Student: What is the target?

Tutor: A ChsH2 C-terminal OB-fold domain-containing protein from Thermodesulfobacteriota, or possibly one domain of it. The site spans its N-terminal loops and strands, plus a nearby strand. Computation alone supplies the structures and decides whether binding rises, falls or holds; nothing is measured.

Student: The target sequence is: MAEISDKDEVLFPELFNVDKEGRVRLVAGYSKESNNWTFPKYLADPVSFSDEVEERLLSPTGELHSFTVVRRSMPEFPVPYALALVDFPEGVRVMAQVETNDPEGLKIGQRMGVTVGTVKKSKDGKDVKSYKFVPVNN

Our first baseline is a nanobody, numbered sequentially along its chain: DVQLQASGGGSVQAGGSLRLSCVASQNVSGFLSVGWYRQVPGSQRERVALILGSYKSYAGSVEGRFTISRDNAKNSIYLQMNNLKPEDSAVYYCRALDDGAYWGQGTQVTVSS

Co-folded model of the target and the binder:
Amino acid sequence: MAEISDKDEVLFPELFNVDKEGRVRLVAGYSKESNNWTFPKYLADPVSFSDEVEERLLSPTGELHSFTVVRRSMPEFPVPYALALVDFPEGVRVMAQVETNDPEGLKIGQRMGVTVGTVKKSKDGKDVKSYKFVPVNN
Amino acid sequence: DVQLQASGGGSVQAGGSLRLSCVASQNVSGFLSVGWYRQVPGSQRERVALILGSYKSYAGSVEGRFTISRDNAKNSIYLQMNNLKPEDSAVYYCRALDDGAYWGQGTQVTVSS
């Protein structure tokens, strides 16, 4: 169950939603004109204005396309961690860290859900939370 | 179907204050993710403030001056805007996220120097 409190520091809070049951869904852009999805809406198209693209929730799960285990990074990103590309049914590919105790045990093609977890440390050494992928059974 | 009605805009001198209100037609929209955005003609709509659960986030340009709040009993979202600057002039839109985003019609804020 994912939780965010008023004392947390959160990165990209506009890009995900947490419902009352703690389920996490990503917020994507959807164009009715083209029937096309993008993620993120605001970071991917600075020319596009909101009147042609609306926000919608992506499916709760997607398929692991690829990943890498990061073993060297900037100091605020404790290593090692898995960085994954996940394909959602809507036709978008999203990159995020994976919440796992075994980054090297990920299998391409496995189902991946979305959760909230620590993605980096702040300058004060506090956890900064955001969306992450998490392996799901079947 | 969720309808949002924004109000409270107007004209004010720099340094002044305004309080924007947004009333939702239904409580079902989930006061889980609500926010205020603004848009100047010719620019992208930008996030001003967001509530996600109990977490509040502000754009750097308004932090310390604006306060977002919600009153679930009144199905309302507020933006208290203090120490207003000419660059805050824009149409302000409230937003609520449920299965998709619902937007208010906007309320014009004009800050003169």

Binder Asp99, in CDR3, grazes target Arg56 and Leu57. Before I order aspartate 99 to asparagine, does it hurt binding?

Tutor: No, it's predicted to be essentially neutral, so the baseline stays. Asn99 forms a backbone hydrogen bond with target Leu57, but binder Arg47 loses its salt bridge to target Glu14, perhaps offsetting that.

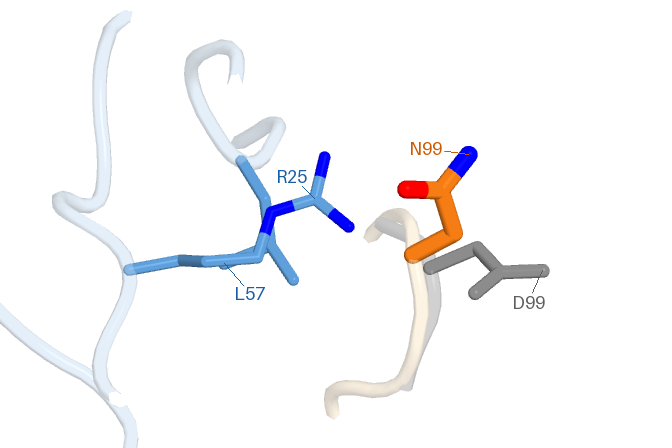
Aspartate 99 to asparagine near target Arg25 and Leu57, with the old side chain gray, the new orange and target residues blue. In every panel, a dashed line is a polar contact in that particular model; a bond that most other predictions lack is treated as absent in the text.

Student: In CDR2, Leu50 rests against target Pro13 and Glu14, Ser54 skims target Ile4, Ser5 and Asp6, and Ser57 brushes Pro13. Do leucine 50 to lysine, serine 54 to asparagine and serine 57 to tryptophan together strengthen binding?

Tutor: No, predicted binding weakens, and no reliable pose emerges. Lysine may suit the nonpolar proline poorly, but the swaps can't be judged separately.

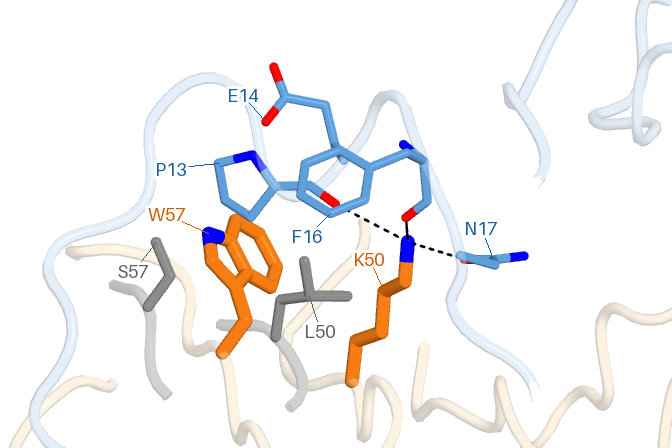
Leucine 50 to lysine and serine 57 to tryptophan near target Pro13 and Glu14.

Student: Leu52, also in CDR2, lies against target Pro13 and Phe16. Is leucine 52 to valine an upgrade?

Tutor: No, a predicted downgrade, with the pose uncertain. Valine is still hydrophobic, but probably too short to fill that space.

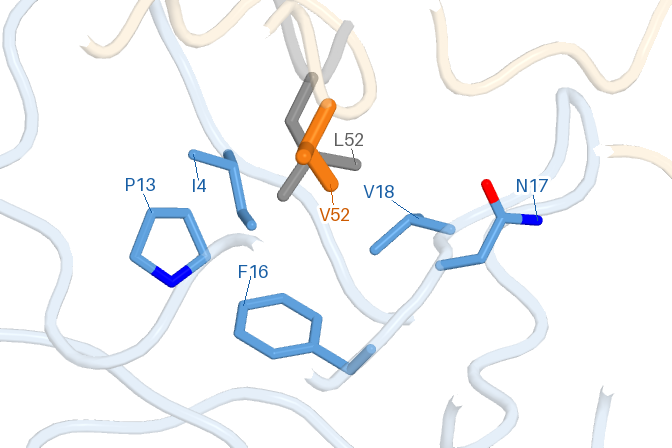
Leucine 52 to valine near target Pro13 and Phe16.

Student: CDR1's Leu32 contacts target Val18, Asp19 and Lys20. Where does leucine 32 to tryptophan stand against the baseline?

Tutor: Far ahead in the predictions, and it becomes the baseline. The pose shifts, and Trp32 settles against target Ile4, Phe16, Asn17 and Val18. Its broad ring likely covers this largely hydrophobic patch better than leucine can. Binder Tyr37 gains a hydrogen bond to target Glu14, although binder Leu52 leaves Phe16 and binder Tyr55 leaves Pro13.

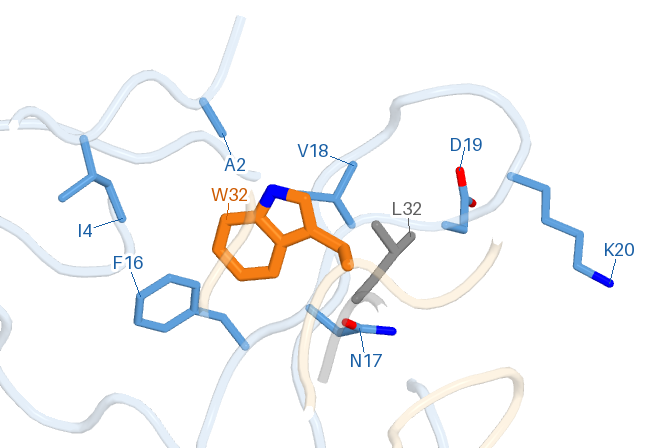
Leucine 32 to tryptophan among target Ile4, Phe16, Asn17 and Val18.

Student: Next door, Ser33 hardly reaches target Asn17. With serine 33 to phenylalanine, would binding suffer?

Tutor: No, it's expected to improve, and we carry this swap forward. Phe33 lies against target Glu14, while binder Arg47 gives up its packing there. The ring probably covers the glutamate's methylene groups, which serine is too small to reach.

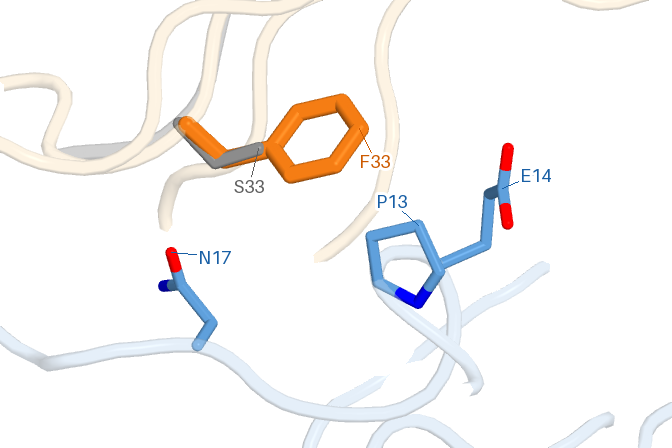
Serine 33 to phenylalanine near target Pro13, Glu14 and Asn17.

Student: Trp32 covers its patch, CDR2's Tyr55 contacts target Ile4, Asp8 and Val10 and hydrogen-bonds to Asp8's backbone, and CDR3's Asp98 salt-bridges target Lys20. Before I order tryptophan 32 to leucine, tyrosine 55 to phenylalanine and aspartate 98 to asparagine together, do they hurt?

Tutor: Yes, predicted binding suffers badly, with no dependable pose. Undoing the tryptophan gain is an obvious suspect, but a hydroxyl and a charge disappear too, so the blame can't be assigned.

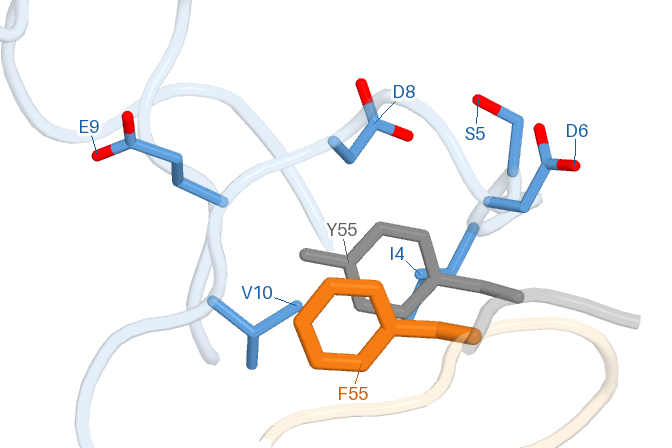
Tyrosine 55 to phenylalanine near target Ile4, Asp8 and Val10.

Student: Does aspartate 98 to glutamate alone, at that bridge to target Lys20, strengthen the hold?

Tutor: No, computed binding stays roughly where it is, and so does the baseline. Glu98 loses the bridge and only grazes target Asn17 and Leu57, suggesting that this charge pair contributes little.

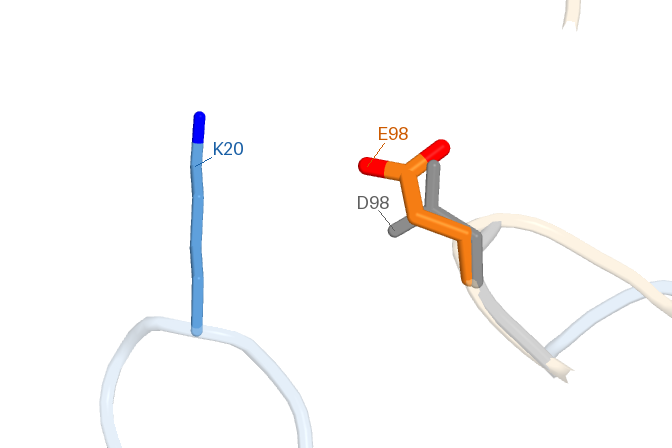
Aspartate 98 to glutamate near target Lys20.

Student: CDR1's Gly30 skims target Lys20, Phe33 covers target Glu14, and Ser54 brushes target Ile4. Is combining glycine 30 to aspartate, phenylalanine 33 to lysine and serine 54 to aspartate an upgrade?

Tutor: No, a large predicted downgrade, without a trustworthy pose. Lysine beside glutamate looks attractive, but it costs the ring, and the new aspartate at 54 sits near an acidic target stretch. Any of the swaps could be responsible.

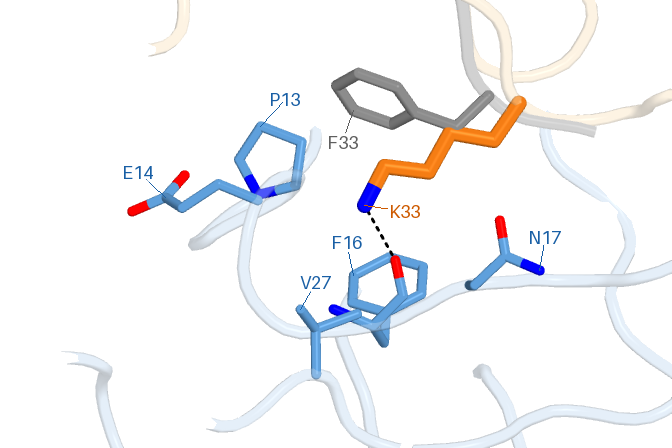
Phenylalanine 33 to lysine near target Pro13, Glu14 and Phe16.

Student: Binder Ser57 now has no lasting contact, CDR3's Arg95 salt-bridges target Glu55, and Asp98 pairs with target Lys20. Where does a candidate with serine 57 to methionine, arginine 95 to lysine and aspartate 98 to glutamate stand?

Tutor: Ahead, by prediction, so all three enter the baseline. Met57 reaches target Pro13, Lys95 keeps the Glu55 bridge, and Glu98 again drops Lys20. Binder Tyr55 also picks up target Asp6. Since Glu98 alone is neutral, the gain plausibly comes from methionine's nonpolar contact or from the lysine, but neither is isolated.

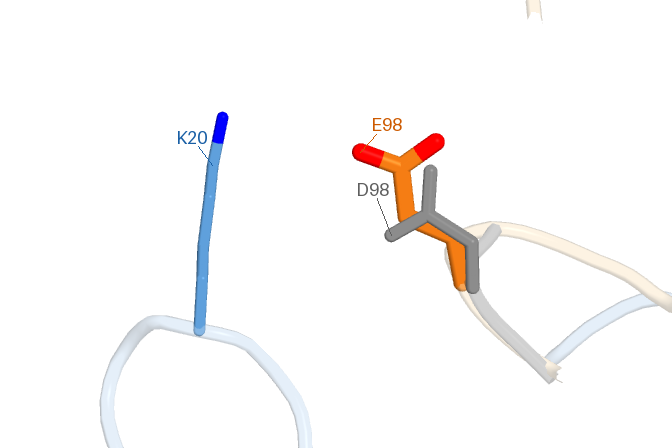
Aspartate 98 to glutamate, one of this candidate's swaps, near target Lys20.

Student: Here Asp99 already shares a backbone hydrogen bond with target Leu57. With aspartate 99 to asparagine, would binding suffer?

Tutor: No, it's predicted to hold steady, and we keep aspartate. The bond persists, presumably because it uses no side-chain atoms. Binder Glu98 adds a backbone-mediated hydrogen bond to target Asn17, with no clear benefit.

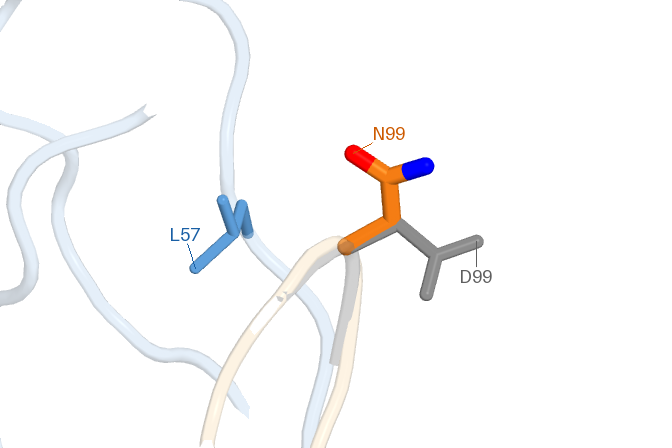
Aspartate 99 to asparagine beside target Leu57.

Student: Binder Met57 leans on target Pro13. Before I order methionine 57 to phenylalanine, does it hurt?

Tutor: Yes, modelled binding suffers. Phe57 finds no stable contact, and binder Leu52 moves from target Ile4 and Val10 to Pro13 and Phe16. A flexible chain may fit beside the proline where a rigid ring cannot.

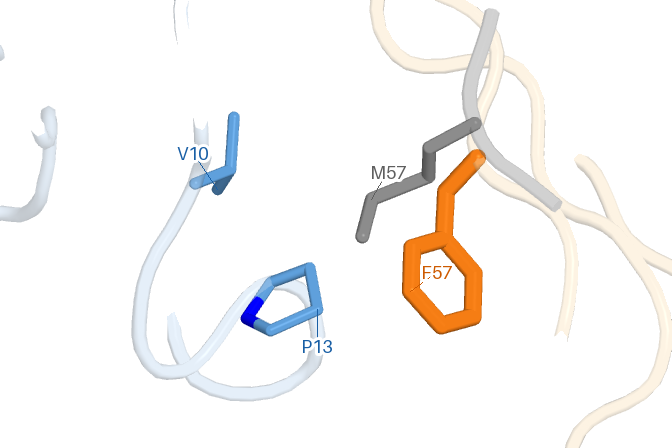
Methionine 57 to phenylalanine near target Val10 and Pro13.

Student: Leu50 also touches target Pro13. Does leucine 50 to tyrosine strengthen binding?

Tutor: No, it's expected to weaken. Tyr50 keeps that contact, and binder Lys95 even gains a bridge to target Glu14. But binder Trp32 loses target Phe16, Arg47 loses Pro13 and Tyr55 loses Ser5, so the bulkier ring may disturb its neighbours' fit.

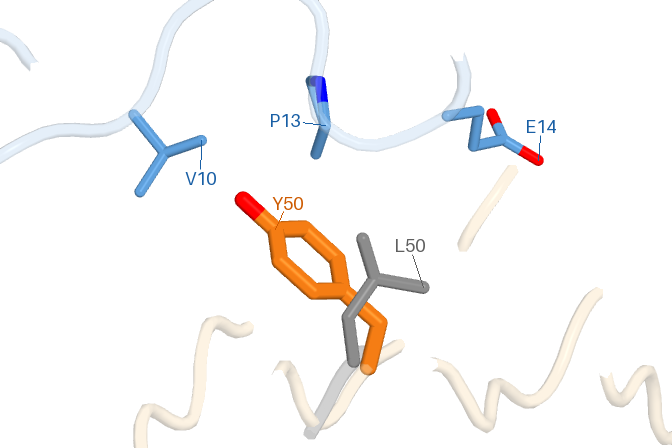
Leucine 50 to tyrosine near target Val10, Pro13 and Glu14.

Student: Leu50 sits on target Pro13, Leu52 on target Ile4 and Val10, and Asp99 bonds to target Leu57's backbone. Is leucine 50 to tyrosine with leucine 52 to phenylalanine and aspartate 99 to leucine an upgrade?

Tutor: No, a steep predicted downgrade, with no convincing pose. Tyr50 is unfavourable alone, and a second ring nearby may add crowding, though the leucine at 99 could also contribute.

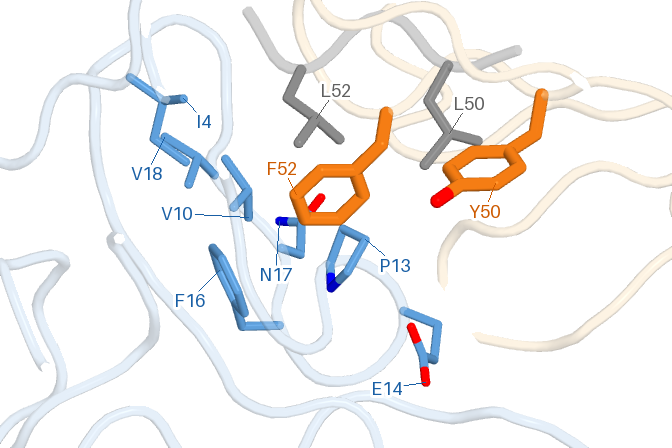
Leucine 52 to phenylalanine and leucine 50 to tyrosine near target Ile4, Val10 and Pro13.

Student: Where does leucine 52 to asparagine stand, given that leucine's contacts with target Ile4 and Val10?

Tutor: Far behind the baseline in the predictions, and the pose is unresolved. Asparagine is close in size, but likely places a polar amide against hydrocarbon with nothing to hydrogen-bond to.

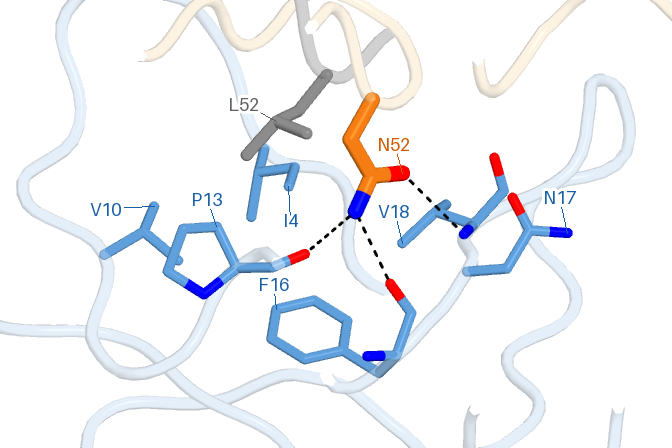
Leucine 52 to asparagine near target Ile4, Val10 and Phe16.

Student: With leucine 52 to serine, against those same target residues, would binding suffer?

Tutor: Yes, severely by prediction, again without a reliable pose. Serine is both small and polar, so it probably leaves the hydrophobic space unfilled.

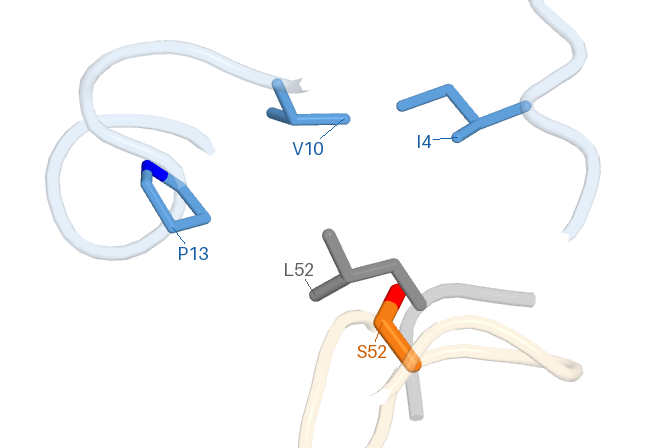
Leucine 52 to serine near target Ile4, Val10 and Pro13.

Student: Before I order leucine 52 to aspartate, at that Ile4 and Val10 contact, does it hurt?

Tutor: Yes, computed binding suffers greatly, and no pose is dependable. Burying a charge among nonpolar groups is usually costly. Taken with valine, these candidates suggest that the position needs both hydrophobicity and leucine's reach.

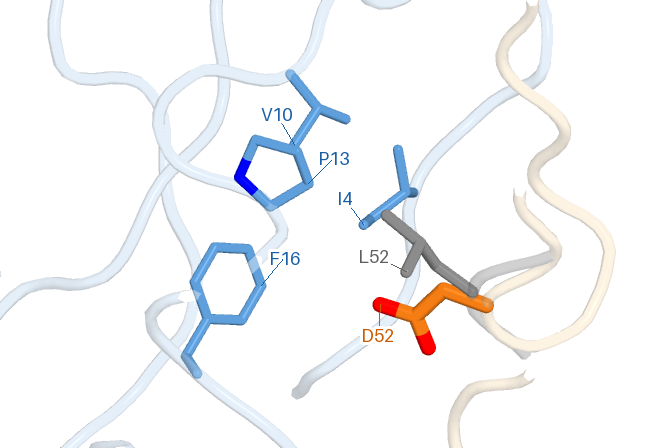
Leucine 52 to aspartate, laid onto the earlier design's pose, near target Ile4, Val10, Pro13 and Phe16.

Student: Which design is best overall?

Tutor: The one carrying Trp32, Phe33, Met57, Lys95 and Glu98. It's predicted to bind far better than the start, with a confidently modelled interface: DVQLQASGGGSVQAGGSLRLSCVASQNVSGFWFVGWYRQVPGSQRERVALILGSYKMYAGSVEGRFTISRDNAKNSIYLQMNNLKPEDSAVYYCKALEDGAYWGQGTQVTVSS

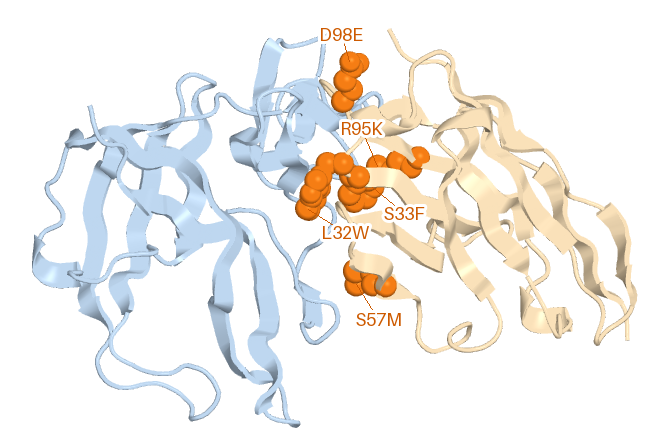
The whole final complex, target pale blue and binder pale orange, with side chains that differ from the start as orange spheres.

Student: So what does this target want from a binder?

Tutor: The predictions favor well-fitted nonpolar packing. They put a large aromatic at binder position 32 over target Ile4, Phe16, Asn17 and Val18, phenylalanine at 33 against Glu14, and leucine at 52 on Ile4 and Val10. Around target Pro13, they prefer aliphatic or flexible chains, namely Leu50 and Met57, to rings.

Polar contacts complete the modelled interface. Binder Tyr55 lies along the target's N-terminal stretch and bonds to Asp8's backbone, binder Tyr37 and Arg47 engage Glu14, and a positive side chain at 95 meets target Glu55. Binder Asp99 and Ala101 pair backbones with target Leu57 and Glu55, and conservative swaps at 98 and 99 make little difference.

The predictions argue against shorter, polar or charged side chains at 52, against aromatic bulk at 50 or 57, and against trading established packing for a hoped-for salt bridge.